# Side-chain swaps in a minibinder against a bacterial GxxExxY protein

The target is a bacterial GxxExxY protein: MTELIYKDLSYKITGLIFEIDNIIGHGQSEKVYGDMFEKLLQREKITYKREVYFPIKVEGQLIKKCFFDFLINDKIIIELKANDINYKQVCSQLFKYLKTSNKKLGLIYRFTKGGVRTKRIPLFD

The starting minibinder is: NDLDKAKEALRKKGFNFTVEEEEEDEPEYEGLFSQSSARLKLKPGVYLNVIVKRERGDVYVQLFKSKSSDDEDDQ

Computed backbone of the complex, before any changes:
């Protein structure tokens, strides 16, 4: 029996996201969600980087500059969304970043009228 | 299915709820994993969110309590 990749840390992160939703609900800007998430990460003393740069290259040529919202403990890539715009594209880009960065887990959270929606994107070895 | 099993297990543990919403992602990464979830209403404005994950044949269940302003009957 194997455990979920970063089970305890990812569970704690998801709990913080639900805490944000309980406080301010849907309909806020992504900056507001990011600012609150950063404060909760600091409260919990979780190491993180914000606005993490990810270049997308083809044959060594820079195609696009991408940023993801957070990198938690140098392990988990986080994207926060206030809407569904480009959701599938974000999922695809996150998967590519995991492959090129050798990171094992990405989490995407959407703040919707129906509550928080979660998406887990693992990279298996 | 795994979500149905998780809901049944919760009922056996004494949880009373109605199902508010359910979501099931299509299997991804060549079928190596899938995720499903349910938003279970325990009482007005109080929810239990159940997230069920299948990875490489293993099943994991995670639970998160939440509240909704849409269900707050403030009067």
């Amino acid at each position: 029996m194997t455990e979920l990749i970063y089970k305890d840390l990812s569970y704690k992160i998801t709990g913080l996201i639900f805490e944000i939703d309980n406080i301010i609900g849907h309909g806020q800007s992504e900056k507001v969600y990011g600012d609150m998430f950063e404060k909760l990460l600091q409260r919990e003393k979780i190491t993180y980087k914000r606005e993490v740069y990810f270049p997308i290259k083809v044959e060594g040529q820079l195609i696009k500059k991408c940023f993801f919202d957070f990198l938690i403990n140098d392990k988990i890539i986080i994207e926060l969304k206030a809407n569904d715009i480009n959701y599938k594209q974000v999922c695809s880009q996150l998967f590519k970043y995991l492959k090129t960065s050798n990171k094992k887990l990405g989490l995407i959270y959407r703040f919707t009228k129906g509550g928080v929606r979660t998406k887990r994107i693992p990279l298996f070895d | 299915n795994d979500l149905d099993k998780a809901k049944e297990a919760l009922r056996k543990k004494g949880f009373n709820f109605t199902v508010e919403e359910e979501e099931e992602d299509e299997p991804e990464y060549e079928g190596l994993f899938s995720q499903s979830s349910a938003r279970l209403k325990l009482k007005p404005g109080v929810y239990l969110n159940v997230i069920v994950k299948r990875e490489r044949g293993d099943v994991y269940v995670q639970l998160f309590k939440s509240k909704s302003s849409d269900d707050e009957d403030d009067q």

All structures and outcomes here are computed predictions, and none has been tested by experiment.

## Step 1: E21S

Problem: Each swap is compared with the reference, the best design so far, initially the starting one. Binder Glu21, on strand 1, forms a salt bridge with target Arg117. Is E21S expected to keep, gain or lose binding?

Solution: It is predicted to lose binding, so Glu21 stays. The variant cannot be placed reliably on the target. Serine is short and uncharged, so the missing salt bridge is the likely cause.

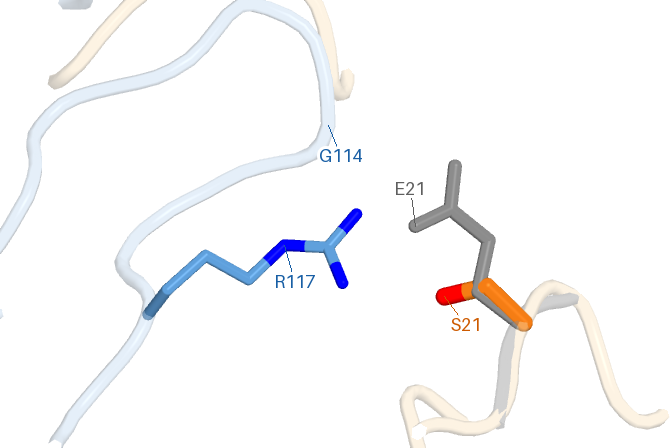
E21S is overlaid on the reference pose near target Gly114 and Arg117, with the old side chain gray, the new one orange and target residues blue. Dashes in these pictures mark polar contacts in a single prediction; the discussion ignores those that don't recur across predictions.

## Step 2: Y60H

Problem: Binder Tyr60, on strand 4, hydrogen-bonds to the backbone of target Thr2 and rests against Glu3 and Leu4. True or false: Y60H would impair recognition.

Solution: False; predicted recognition improves, and this variant becomes the reference. His60 keeps the packing without the hydrogen bond. Binder Glu55 gains a hydrogen bond to the backbone of target Ile5, and binder Asp58 meets target Met1. A smaller side chain may let the target's N-terminal segment settle closer.

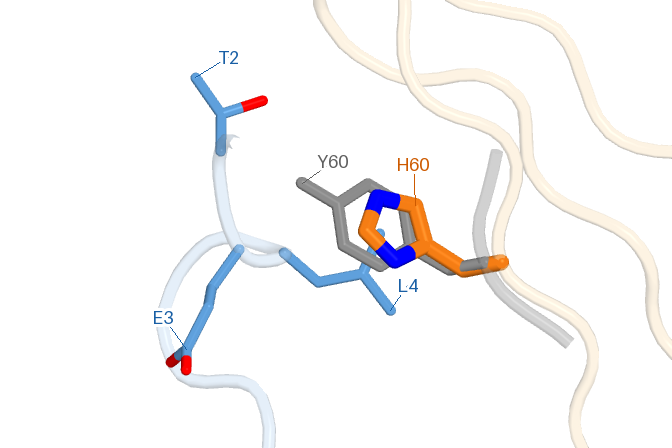
Y60H is shown with target Thr2, Glu3 and Leu4.

## Step 3: R56E

Problem: Binder Arg56, in a loop, hydrogen-bonds to the backbone of target Glu3 and lies against Phe124. Is R56E favourable or unfavourable for binding?

Solution: It is predicted to be unfavourable, and Arg56 stays. Glu56 still touches target Phe124, but its side chain cannot donate the hydrogen bond. That loss, perhaps with repulsion from target Glu3, could explain the decline.

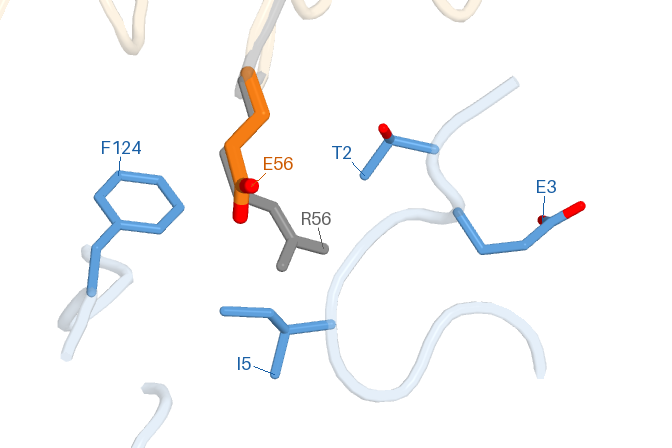
R56E is shown with target Thr2, Glu3, Ile5 and Phe124.

## Step 4: D58M

Problem: Binder Asp58, on strand 4, touches target Met1 and hydrogen-bonds to the backbone and side chain of Thr2. How does D58M compare with the reference in affinity?

Solution: Its predicted affinity falls short, so the swap is dropped. Met58 and binder Arg56 both lean on target Thr2, but this packing apparently cannot replace the aspartate's hydrogen bonds.

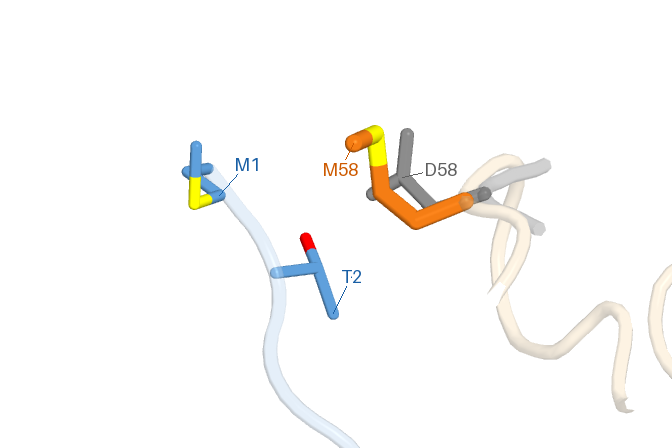
D58M is shown with target Met1 and Thr2.

## Step 5: E72W

Problem: Binder Glu72, in the C-terminal loop, has no lasting contact with the target. Should E72W keep, gain or lose binding?

Solution: A large loss is predicted, and Glu72 stays. The variant has no dependable bound arrangement, and the contacts do not explain why. Either the lost charge or the added bulk might matter.

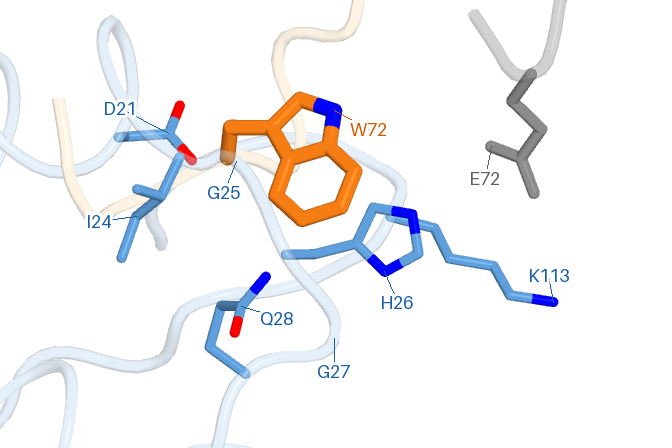
E72W is overlaid on the reference pose near target Asp21, Ile24 through Gln28, and Lys113.

## Step 6: S69D

Problem: Binder Ser69, in the same loop, also lacks a persistent target contact. True or false: S69D would impair recognition.

Solution: False; predicted recognition stays about level, and the reference is unchanged. Asp69 finds no regular partner either, which probably explains why its charge matters little.

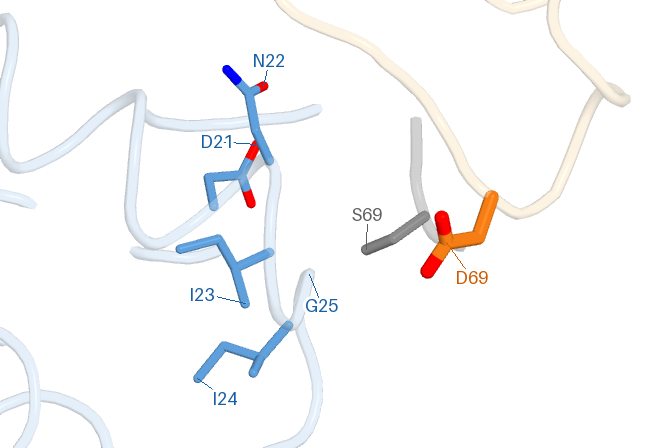
S69D is shown with target Asp21 through Gly25.

## Step 7: D58F

Problem: Binder Asp58 sits against target Met1 and hydrogen-bonds to Thr2. State whether D58F is favourable or unfavourable for binding.

Solution: The prediction is unfavourable, so Asp58 remains. Phe58 only grazes target Met1 and Thr2. Together with D58M, this suggests that the site rewards hydrogen bonding over hydrophobic bulk.

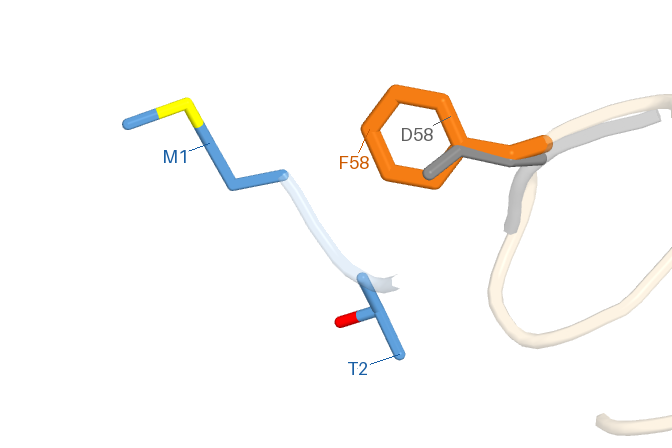
D58F is shown with target Met1 and Thr2.

## Step 8: F64Q

Problem: Binder Phe64, on strand 4, lies against a target helix at Tyr11, Thr14, Gly15 and Phe18. How does the affinity of F64Q compare with that of the reference?

Solution: It is predicted to fall far short, and Phe64 stays. No trustworthy placement emerges. Target Gly15 has no side chain and probably leaves a hollow between its aromatic neighbours, which a flat nonpolar ring fills better than flexible, polar glutamine.

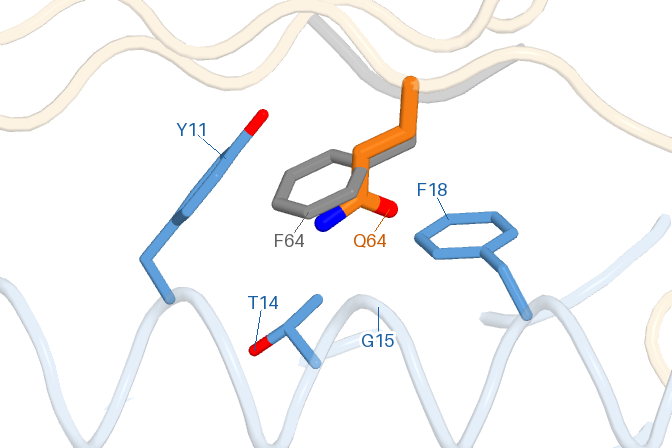
F64Q is overlaid on the reference pose near target Tyr11, Thr14, Gly15 and Phe18.

## Step 9: F64Y

Problem: Binder Phe64 covers the helical patch around target Gly15, and F64Y adds a hydroxyl to its ring. Is binding likely to hold, rise or fall?

Solution: Predicted binding falls sharply, so the swap is dropped. Again the complex is uncertain. An aromatic ring alone seems insufficient: the hydroxyl may crowd the site or be buried without a partner.

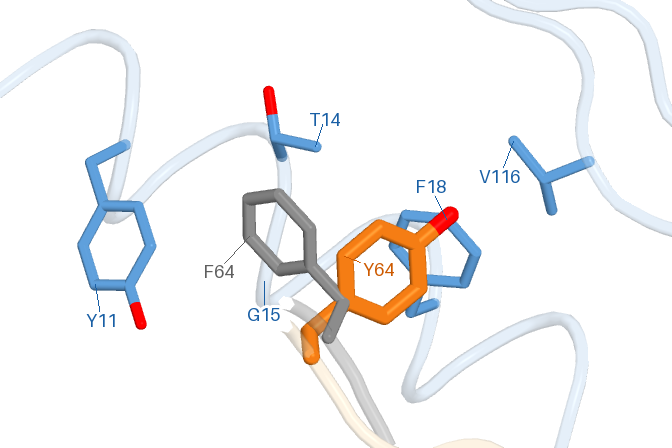
F64Y is overlaid on the reference pose near target Tyr11, Thr14, Gly15, Phe18 and Val116.

## Step 10: K67Y

Problem: Binder Lys67, on strand 4, hydrogen-bonds through its backbone to target Asn22. True or false: K67Y would impair recognition.

Solution: False; recognition is predicted to improve, and K67Y joins Y60H in the reference. Tyr67 keeps the backbone bond and also rests against target Asn22. Elsewhere, the positive charge of binder Lys53 is no longer close to that of target Arg120. These changes, or simply the removal of Lys67, may account for the gain.

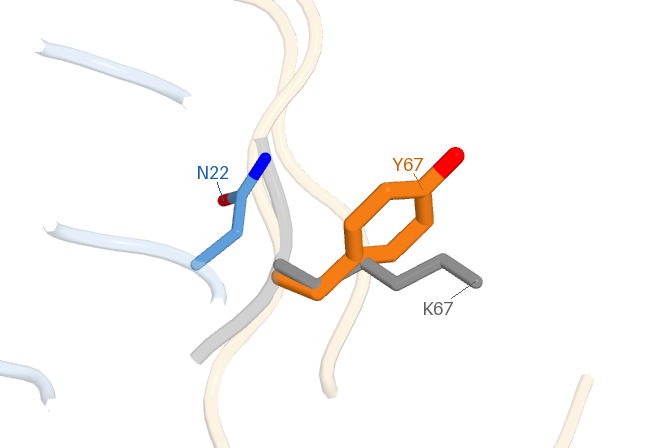
K67Y is shown with target Asn22.

## Step 11: F64S

Problem: Binder Phe64 still contacts target Tyr11, Thr14, Gly15 and Phe18. Does F64S favour or disfavour binding?

Solution: It strongly disfavours predicted binding, and Phe64 stays. The variant finds no convincing position on the target. Serine is presumably too small and polar to cover a patch where glutamine and tyrosine also fare badly.

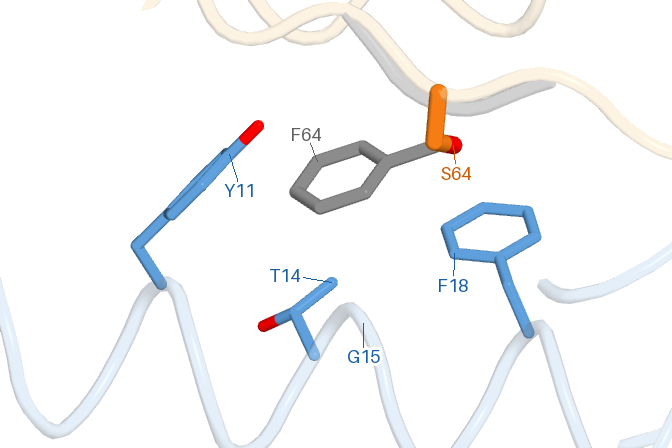
F64S is overlaid on the reference pose near target Tyr11, Thr14, Gly15 and Phe18.

## Step 12: K53I

Problem: Binder Lys53, on strand 3, presses against target Leu4 and Arg120. Where does K53I stand relative to the reference in affinity?

Solution: It is predicted to outperform the reference by a wide margin and is carried forward. Ile53 touches the same residues. Binder Gln35 gains a hydrogen bond to the backbone of target Arg120, and binder Glu55 settles against target Ile5. Binder Glu28 loses its salt bridge to target Lys119, and binder Tyr29 leaves target Phe95. Isoleucine suits strands, and it probably helps by offering target Leu4 a nonpolar surface without placing positive charge near Arg120.

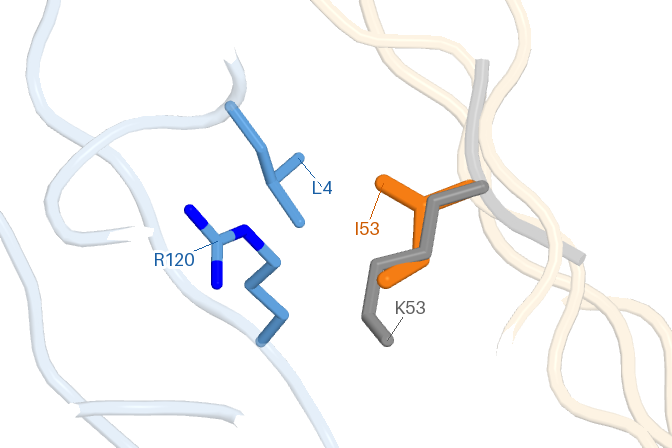
K53I is shown with target Leu4 and Arg120.

## Step 13: Y67S

Problem: In the current reference, binder Tyr67 makes only its backbone hydrogen bond to target Asn22. Would Y67S keep, gain or lose binding?

Solution: It is expected to keep about the same binding, and Tyr67 stays. Ser67 makes the same bond, and binder Glu28 regains its salt bridge to target Lys119. The ring looks dispensable here, so the gain from K67Y may owe more to removing lysine.

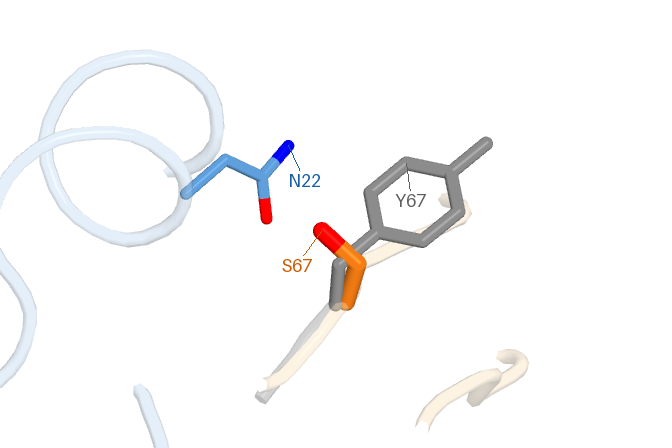
Y67S is shown with target Asn22.

## Step 14: I51V

Problem: Binder Ile51, on strand 3, rests on target Thr118. True or false: I51V would impair recognition.

Solution: False; modelled recognition holds roughly steady, and Ile51 is retained. The shorter Val51 hardly reaches target Thr118, suggesting that this contact contributes little.

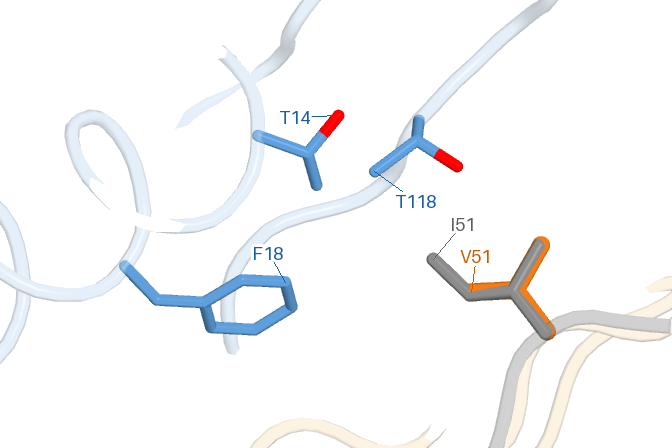
I51V is shown with target Thr14, Phe18 and Thr118.

## Step 15: H60N

Problem: Binder His60 lies against target Glu3 and Leu4. State whether H60N is favourable or unfavourable for binding.

Solution: Neither; it is predicted to be about neutral, and His60 stays. Asn60 touches only target Leu4, and binder Glu55, Arg56 and Asp58 give up some contact with the target's N-terminal segment. In possible compensation, binder Glu28 pairs with target Lys119, and the backbone of binder Lys65 bonds to target Asn22. Like histidine, asparagine is polar and smaller than tyrosine, which may be what suits this site.

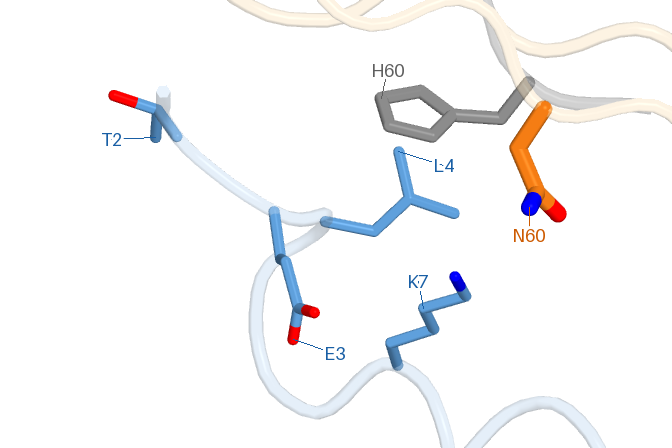
H60N is shown with target Thr2, Glu3, Leu4 and Lys7.

## Step 16: Q35E

Problem: Binder Gln35, on strand 2, hydrogen-bonds to the target backbone at Thr118 and Arg120, and to the Thr118 side chain. How does Q35E compare with the reference in affinity?

Solution: Its computed affinity is lower, so Gln35 stays. Glu35 touches target Thr118 and Lys119 and keeps the hydrogen bonds except that to the Thr118 backbone. Binder Tyr29 shifts from target Pro122 and Phe124 to Phe95, while binder Ile51 and Glu55 gain contact with target Phe18 and Pro122, respectively. The target strand probably prefers an amide, which both donates and accepts hydrogen bonds, to a carboxylate, which only accepts.

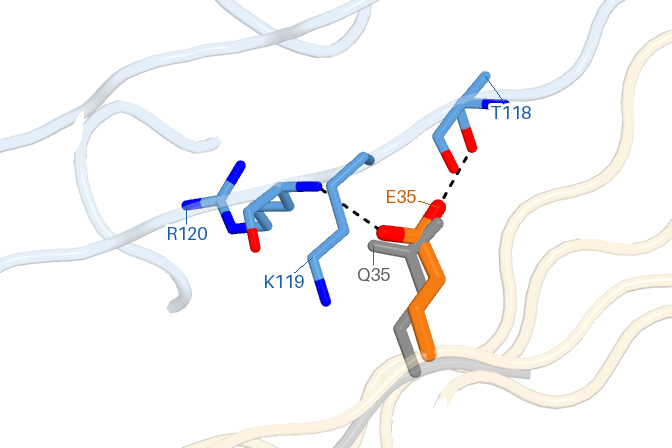
Q35E is shown with target Thr118, Lys119 and Arg120.

## Step 17: L32V

Problem: Binder Leu32, in a loop, just brushes target Phe124. Is L32V expected to keep, gain or lose binding?

Solution: It is predicted to lose binding, and Leu32 stays. Val32 sits more firmly against target Phe124, while binder Glu55 loses its packing against target Ile5. These contacts do not clearly explain the decline.

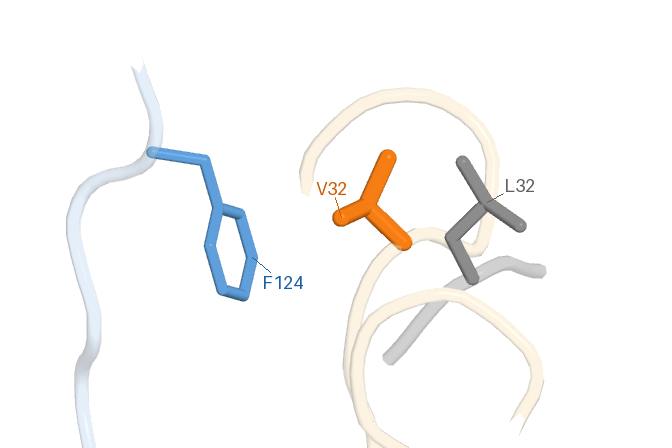
L32V is shown with target Phe124.

## The resulting design

The best design is Y60H+K67Y+K53I, which is predicted to bind far better than the start and has a confidently modelled interface.

Its sequence is: NDLDKAKEALRKKGFNFTVEEEEEDEPEYEGLFSQSSARLKLKPGVYLNVIVIRERGDVHVQLFKSYSSDDEDDQ

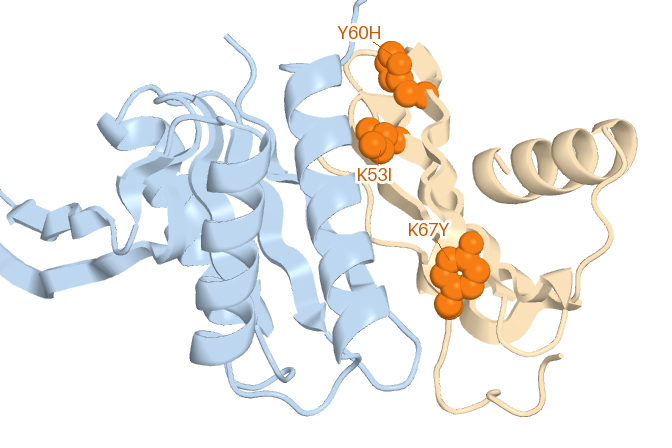
The whole final complex is shown with the target pale blue, the binder pale orange and the side chains that differ from the start as orange spheres.

## What this target wants from a binder

The predictions favour phenylalanine at binder position 64, against the target helix around Gly15, and a nonpolar side chain such as isoleucine at 53, against target Leu4 and Arg120. Around this packing they favour matched polar groups: binder Glu21 for the charge of target Arg117, binder Gln35 for the target strand at Thr118 and Arg120, and binder Arg56 and Asp58 for hydrogen bonds to target Glu3 and Thr2.

Other binder positions appear more flexible. Position 60 accepts histidine or asparagine, 51 accepts isoleucine or valine, and 67, which bonds through its backbone, accepts tyrosine or serine.

The predictions argue against lysine at binder position 53 or 67, polar groups at 64, hydrophobic replacements at 58, glutamate at 35 or 56, and serine at 21. They also disfavour valine at 32 and tryptophan at 72, so a binder residue with little visible contact is not necessarily free to change.